Mutations at the interface of a nanobody designed against UPF0102 protein CWE09_08015

Target, UPF0102 protein CWE09_08015 from Aliidiomarina: MNTRSTGTFYENKAESYLCRQGLTLVERNFRLSGGEIDLIMRDQEFWVFVEVKYRADSSTEHPLGQIRHTQLSRIKRSAKVYLYSKGLSEYLTPCRFDVVAITAYPADIIWLPNAF

Starting nanobody (VHH): QVQLVESGGGLVQPGGSLRLSCAASGFTGSVLLMGWYRQAPGKQRELVARFYSNGRTNYADSVKGRFTISGDNAKNTVYLQMNSLKPEDTAVYYCNAYIRFPDSGRLFEEYWGQGTQVTVSS

Backbone model:
Amino acid sequence: MNTRSTGTFYENKAESYLCRQGLTLVERNFRLSGGEIDLIMRDQEFWVFVEVKYRADSSTEHPLGQIRHTQLSRIKRSAKVYLYSKGLSEYLTPCRFDVVAITAYPADIIWLPNAF
Amino acid sequence: QVQLVESGGGLVQPGGSLRLSCAASGFTGSVLLMGWYRQAPGKQRELVARFYSNGRTNYADSVKGRFTISGDNAKNTVYLQMNSLKPEDTAVYYCNAYIRFPDSGRLFEEYWGQGTQVTVSS
């Protein structure tokens, strides 16, 4: 039995979806003190930082409703650190922040490029 | 008060066409995406088509090539042109929208219309 969390399953689903849309995976679950980025991908010249949200069953709140502005500030800060670690300027490097929201009932994937 | 107003449903013969529209009003936020879901009796609600404010679209496999979604961002309105209709397209069609409000603690808020009946019957 796979001991991975439900979150890993949906992150893999989001990754697969984005790859079918032409993006290329760079890194999963980039972790720093103070923040995490679920997926880091490339779309041509863009570095794409992806937040994955999901609803696995009968919860009434849609995954897009789970996203708070305060959470997004941490992702943006982590992306700045990531770019710096690659020797890249946050101001000169094309990058964007995408959201992928996945539900099971109904089965659906919403991809919001440049969401924040 | 956010309102999603749907129109264009009705009864049509197989092979016929209908055009649905949905207009979002009553707010100061930005519409990020709008779309159509449908629910037939005894079935789960399913995505039909989605229009993003940047012009990107999505379609369910069952409607590709027959349905076309388009939007008018200035009017916060989405249209669904349904051609070559089949009896299995019979359902209540619901408009859906995700709206960003600058003063909200959440990134997006979700809204649904009341639904419009589409019936395809010989």
């Amino acid at each position: 039995m796979n001991t991975r969390s439900t979150g890993t399953f949906y992150e893999n689903k989001a990754e697969s979806y984005l790859c079918r849309q032409g993006l290329t995976l760079v890194e999963r679950n980039f972790r720093l003190s103070g923040g995490e980025i679920d997926l880091i991908m490339r779309d041509q010249e863009f570095w794409v930082f992806v937040e994955v949200k999901y609803r696995a069953d009968s919860s009434t709140e849609h995954p897009l409703g789970q996203i708070r502005h305060t959470q997004l500030s941490r992702i943006k800060r982590s992306a700045k650190v990531y770019l710096y670690s690659k020797g890249l300027s946050e101001y000169l490097t094309p990058c964007r922040f995408d959201v992928v929201a996945i539900t099971a009932y109904p089965a659906d994937i919403i991809w919001l490029p440049n969401a924040f | 008060q956010v309102q999603l107003v749907e129109s264009g449903g009705g009864l049509v013969q197989p092979g016929g066409s209908l055009r649905l529209s949905c207009a979002a009003s009553g707010f100061t936020g930005s519409v990020l995406l709008m779309g159509w879901y449908r629910q037939a009796p005894g079935k789960q609600r399913e995505l039909v088509a989605r229009f993003y404010s940047n012009g990107r679209t999505n379609y369910a496999d069952s409607v590709k090539g027959r349905f076309t979604i388009s939007g008018d961002n200035a009017k916060n309105t989405v249209y669904l042109q349904m051609n070559s209709l089949k009896p299995e397209d019979t359902a209540v069609y619901y408009c859906n929208a995700y709206i960003r409000f600058p003063d909200s603690g959440r990134l997006f808020e979700e809204y649904w219309g009341q639904g419009t009946q589409v019936t395809v019957s010989s």

The target site comprised helix residues Y17, Q21, L64, G65, H69 and L72, strand residues D43, R96 and D108 to L112, and loop residues L23, H62, I67, R68, P113, A115 and F116. Residues were numbered sequentially along each chain, not by an antibody scheme. All structures and outcomes here came from computation, and none from measurement. Each candidate was made from the running best, initially the starting nanobody, and compared with it.

1. The first candidate carried Y52->I + F108->Q. In CDR2, Y52 had hydrogen-bonded to the backbone of target W111 and lain against W111 and L112; in CDR3, F108 had contacted target L64, L112 and A115. Predicted binding was greatly reduced, and no reliable pose emerged. Losing aromatic packing on this hydrophobic surface was a plausible cause, although the two effects could not be separated.

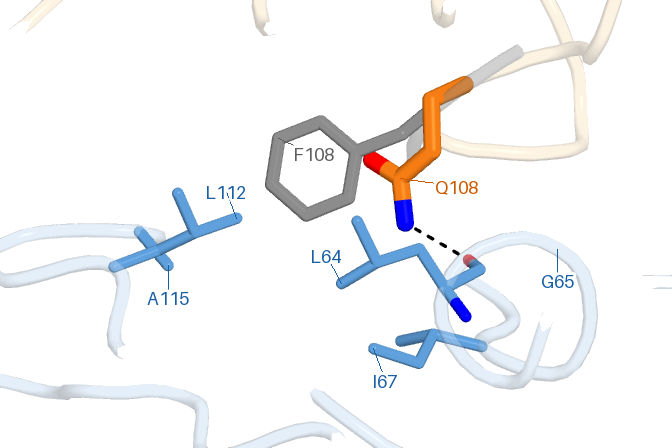
F108->Q, with the old side chain in gray, the new one in orange and target L64, G65, I67, L112 and A115 in blue. Dashes in these pictures mark polar contacts in a single prediction; some don't hold up in repeat predictions, and the text doesn't count them.

2. L33->Y replaced a CDR1 leucine that rested on target L112. The candidate underperformed in silico and could not be placed with confidence. Tyrosine may have been too bulky for the space beside L112.

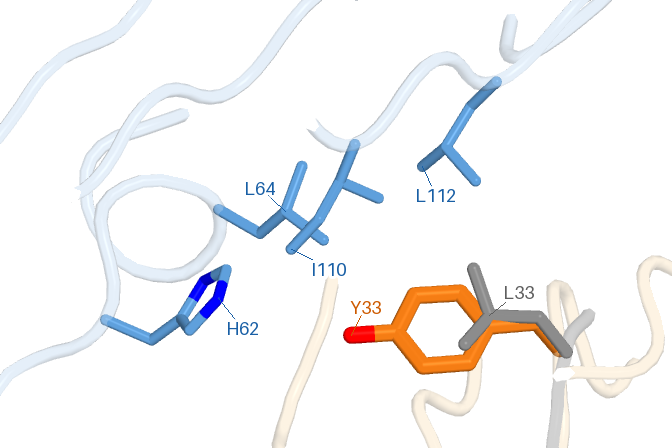
L33->Y beside target H62, L64, I110 and L112.

3. R50->M + Y98->T altered CDR2 and CDR3. R50 had formed a salt bridge with target D108, hydrogen-bonded to the I109 backbone and touched I110. Y98 had hydrogen-bonded to target H62 and packed against H62, L64 and I110. Predicted binding was improved, and this became the running best. In a shifted pose, M50 had no persistent contact and T98 met target L112. Binder L32 reached target L112 and A115, binder Y52 moved its hydrogen bond from target W111 to Y17, and binder L107 lost its backbone bond to target I67. The gain may have come from this rearrangement.

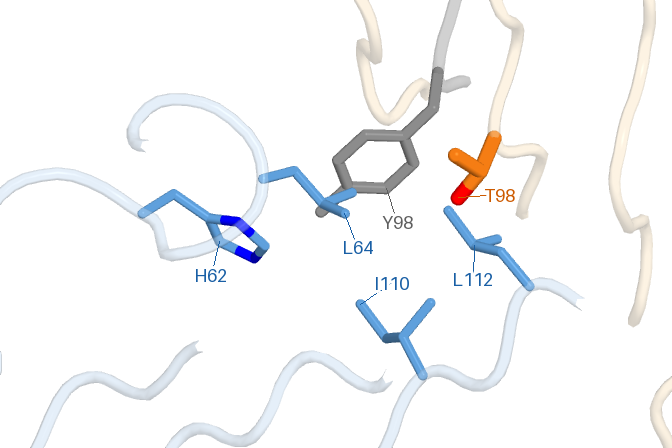
Y98->T with target H62, L64, I110 and L112.

4. M50->R returned arginine to a position where methionine had no regular partner. Predicted binding was reduced. R50 regained the salt bridge to target D108 and the contact with I110, but the pose moved again, separating binder L32 from target A115 and binder L33 from target L112, and breaking the bond from binder Y52 to target Y17. In this background, the salt bridge apparently did not repay those losses.

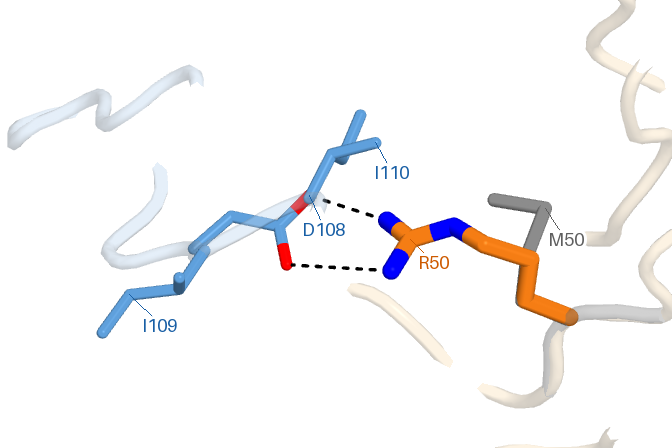
M50->R near target D108, I109 and I110, with the old binder superposed on the new pose.

5. In Y52->W + R100->Y, the replaced tyrosine had hydrogen-bonded to target Y17 and contacted W111 and P113. The CDR3 arginine had bonded to the backbone of target A115 and leaned on F116. The candidate underperformed by a wide margin in silico, with no dependable pose. Either new ring could have disrupted a hydrogen bond.

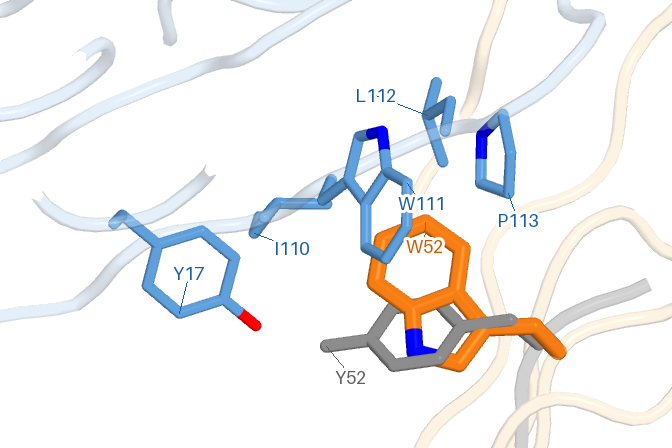
Y52->W superposed on the earlier pose, with target Y17, I110, W111, L112 and P113.

6. This candidate combined N58->Q + R100->D + P102->D + S104->T. N58 had grazed target Y17 and Q21, and P102 had grazed target H69. R100 had bonded to the target A115 backbone, and the S104 backbone to target H69. Predicted binding was sharply reduced, and the pose was uncertain. Charge reversal at position 100 or loss of the loop-stiffening proline may have contributed.

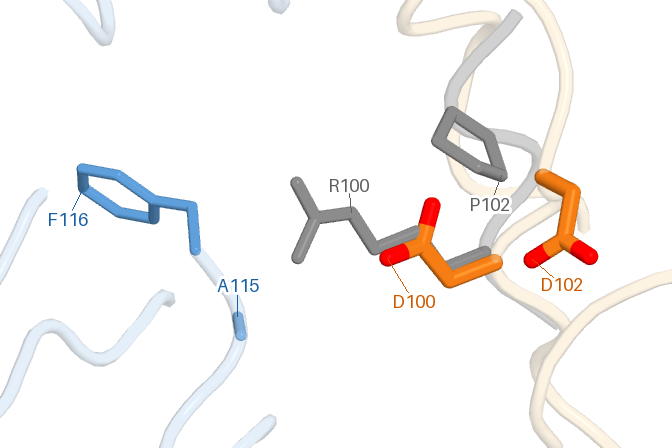
R100->D + P102->D superposed on the earlier pose, with target A115 and F116.

7. L32->I + R56->Y + S104->R + E110->Q spanned all three CDRs. L32 had contacted target L112 and A115, while R56 had paired with target D43 and lain on W111, near the like-charged R96. The S104 backbone had bonded to target H69, and E110 had sat near target D108, another acid. In silico, the candidate underperformed severely. No trustworthy pose was obtained, leaving loss of the D43 salt bridge as one possible cause among several.

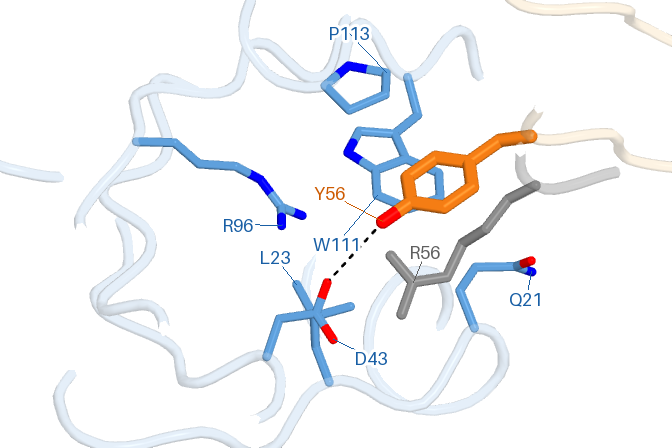
R56->Y among target Q21, L23, D43, R96, W111 and P113.

8. R100->Y alone replaced the arginine that bonded to the target A115 backbone and touched F116. Predicted binding was greatly reduced, with no well-defined complex. Arginine's long, flexible hydrogen-bond donor probably reached the backbone in a way that tyrosine could not. This mutation could have sufficed to explain candidate 5.

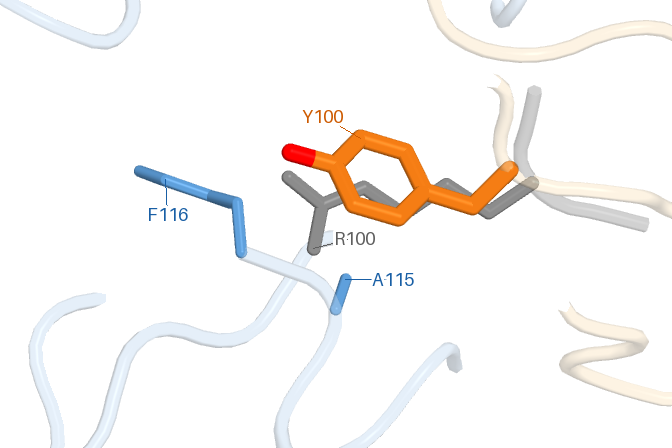
R100->Y beside target A115 and F116.

9. The mutations were L33->P + M50->R + L107->I + E109->S. L33 had touched target L112, and L107 in CDR3 had touched target H69 and L72; M50 and E109 had lacked stable contacts. The candidate outperformed the running best in silico and replaced it. P33 stayed on target L112, R50 engaged target D108 and the I109 backbone, and I107 covered target I67, R68, H69 and L72. S109 found no lasting partner, and binder R100 lost contact with target F116. Broader packing at 107, or better accommodation of R50 alongside proline, might have explained the gain, but no mutation was isolated.

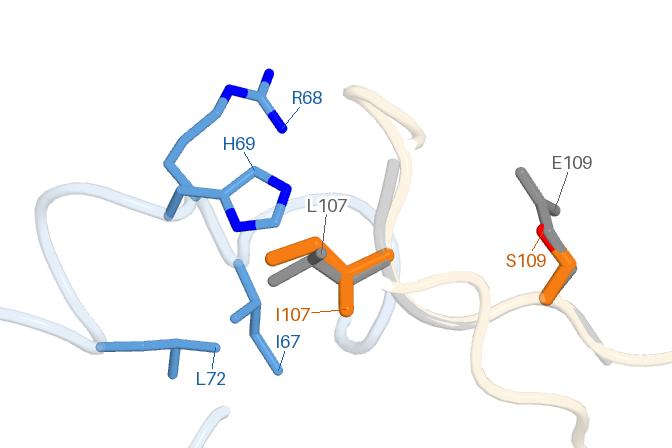
L107->I + E109->S with target I67, R68, H69 and L72.

10. R100->Y was applied to the new running best, where the arginine contacted only the target A115 backbone. Predicted binding was again greatly reduced, and no reliable pose was found. This suggested that the hydrogen bond, or the positive charge near the target's C-terminus, mattered more than packing against F116.

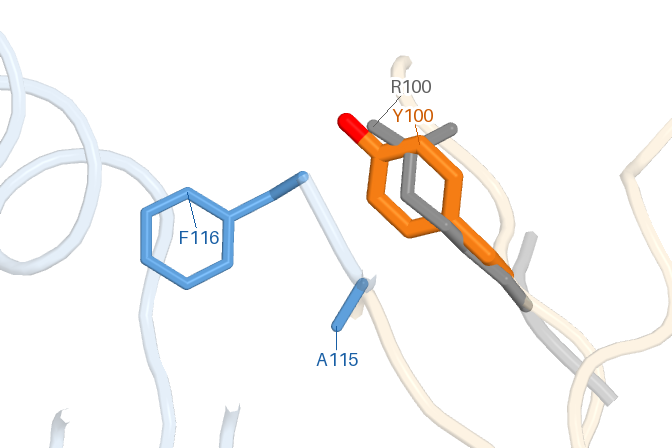
R100->Y near target A115 and F116.

11. R56->Y replaced the CDR2 arginine that paired with target D43, bonded to the Q21 backbone and lay on W111, close to R96. The candidate markedly underperformed in silico. Y56 still touched W111 and hydrogen-bonded to D43, but lacked the salt bridge and the Q21 bond. Those interactions appeared to outweigh any repulsion between arginine and target R96.

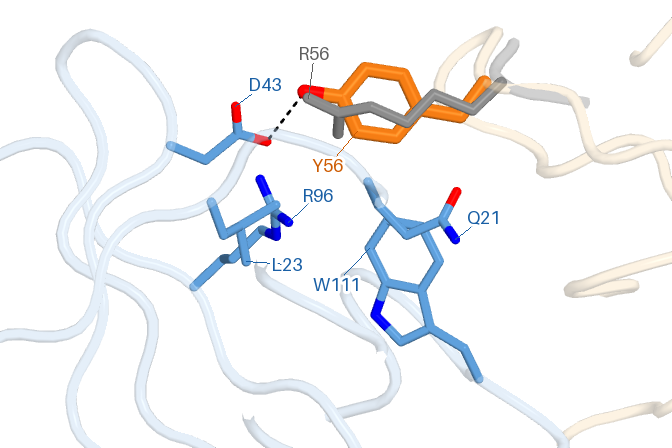
R56->Y with target Q21, L23, D43, R96 and W111.

12. T98->Y put the starting residue back where threonine had touched target L112. Predicted binding was improved, and the mutation was carried forward. Y98 spread over target L64, I110 and L112, while binder R56 gained packing against target Q21 and the binder T57 backbone bonded to that residue. The ring probably covered the hydrophobic patch more fully, so the gain in candidate 3 need not have reflected a preference for threonine.

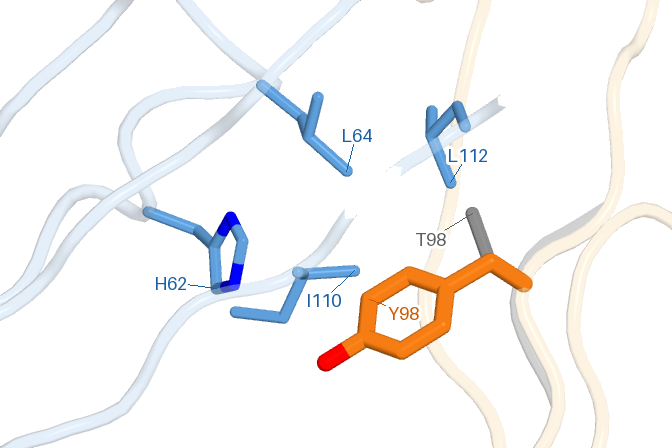
T98->Y beside target H62, L64, I110 and L112.

13. V31->I enlarged a CDR1 residue that had no consistent target contact. Predicted binding was essentially unchanged, and the running best was retained. I31 likewise engaged nothing, which presumably made the extra methylene immaterial.

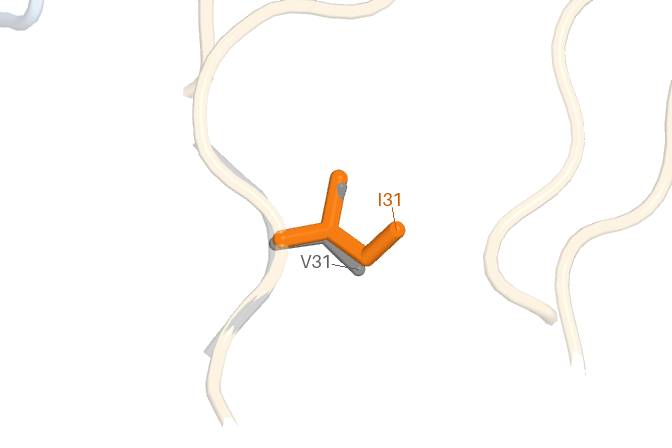
V31->I, with no target residue near enough to be drawn.

14. In R56->H + I107->G, the arginine had engaged target Q21, D43 and W111, and the isoleucine target I67, R68, H69 and L72. The result was a large reduction in predicted binding. H56 kept only W111, and G107 merely brushed target A115. Binder Y52 switched its hydrogen bond back to target W111, and the backbone bonds from binder T57 to target Q21 and binder P102 to target H69 disappeared. Both the lost charge and the lost hydrophobic bulk could have contributed.

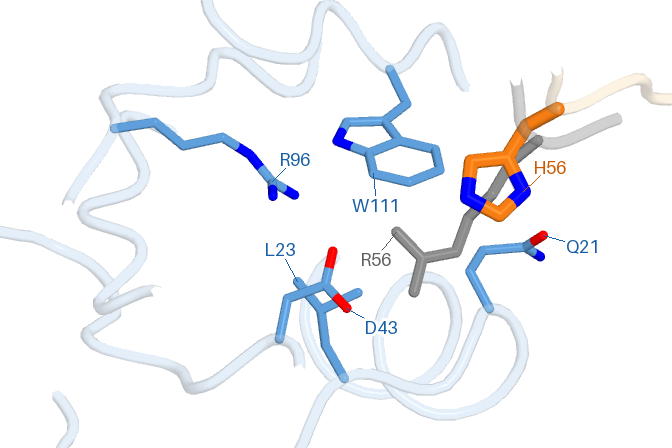
R56->H among target Q21, L23, D43, R96 and W111.

15. Y98->R + P102->L + S104->N + G105->A lay entirely in CDR3. Y98 had covered target L64, I110 and L112, the P102 and S104 backbones had bonded to target H69, and G105 had skimmed target I67 and R68. The candidate underperformed heavily in silico and had no credible pose. A charge on the hydrophobic patch, an altered loop shape or both may have been responsible.

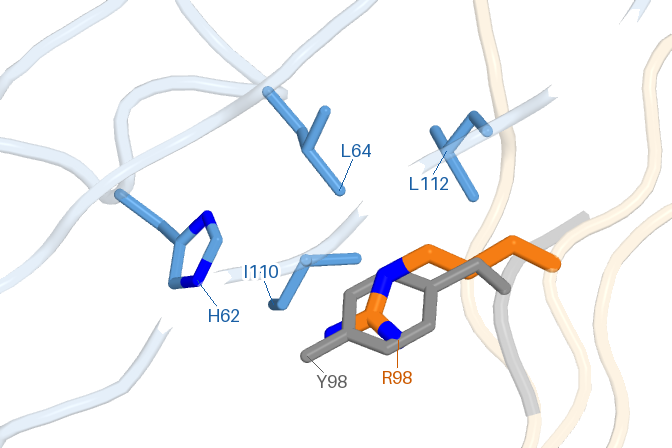
Y98->R with target H62, L64, I110 and L112.

16. Y52->G + I107->P replaced the tyrosine that bonded to target Y17 and packed against Y17, W111 and P113, and the isoleucine on target I67, R68, H69 and L72. Predicted binding was strongly reduced. G52 made no sustained contact, whereas P107 kept the isoleucine's partners; binder T57 also lost its bond to target Q21. The missing ring seemed the likelier cause, although proline could have strained CDR3.

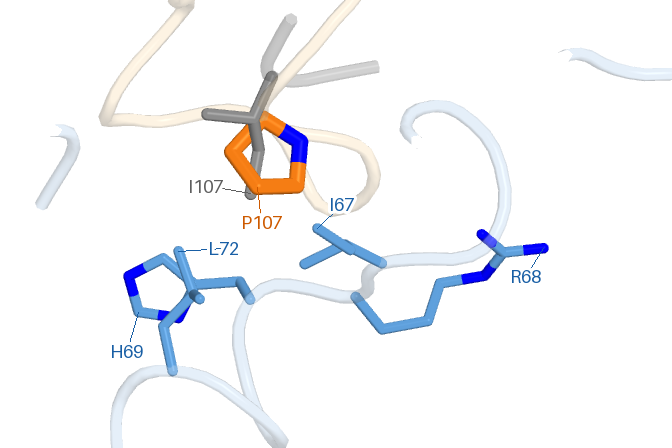
I107->P beside target I67, R68, H69 and L72.

17. This candidate carried Y52->P + T57->L + R100->N + S104->N. Y52 had contacted target Y17, W111 and P113, and R100 the target A115 backbone. The T57 and S104 backbones had bonded to target Q21 and H69, respectively. It greatly underperformed in silico, and its placement was unresolved. Removing Y52 and R100 was a likely cause, in keeping with earlier candidates.

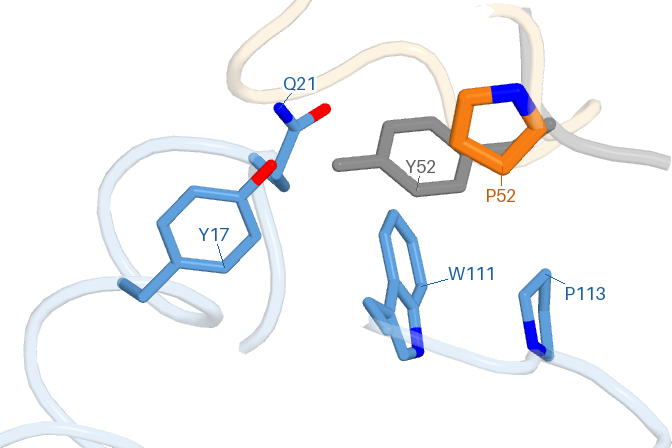
Y52->P superposed on the earlier pose, with target Y17, Q21, W111 and P113.

The best design overall was candidate 12: QVQLVESGGGLVQPGGSLRLSCAASGFTGSVLPMGWYRQAPGKQRELVARFYSNGRTNYADSVKGRFTISGDNAKNTVYLQMNSLKPEDTAVYYCNAYIRFPDSGRIFSEYWGQGTQVTVSS

Because positions 50 and 98 had reverted, it differed from the start only by L33->P + L107->I + E109->S. Its predicted binding was greatly improved over the start, and its interface was modelled with moderate confidence.

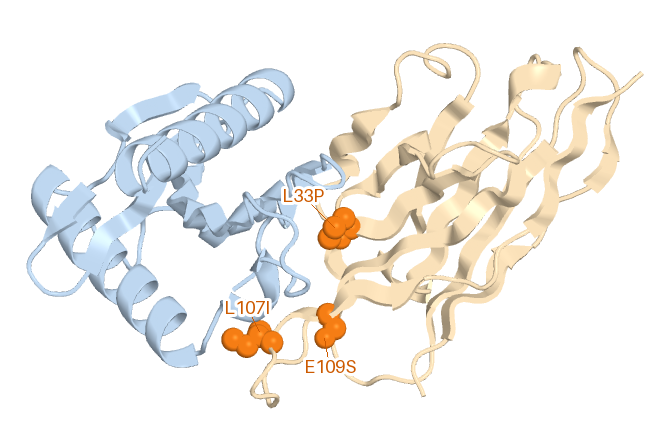
The final complex, with the target in pale blue, the binder in pale orange and the side chains that differ from the start as orange spheres.

The predictions favored hydrophobic cover for target L64, I110 and L112, shared among binder L32, P33, Y98 and F108, and an aliphatic side chain at binder 107 against target I67, R68, H69 and L72. Single mutations supported tyrosine at 98 in the final background, arginine at 56 facing target D43, Q21 and W111, and arginine at 100 facing the target A115 backbone. Tyrosine at 52, against target Y17, W111 and P113, also appeared favored, as did a CDR3 backbone able to bond to target H69, although both were altered only in combinations. Arginine at 50 paired with target D108, but its value seemed to depend on the surrounding sequence and pose. The predictions argued against tyrosine at binder 33, 56 or 100 and, less directly, against charge at 98, a polar residue at 108, and glycine at 52 or 107.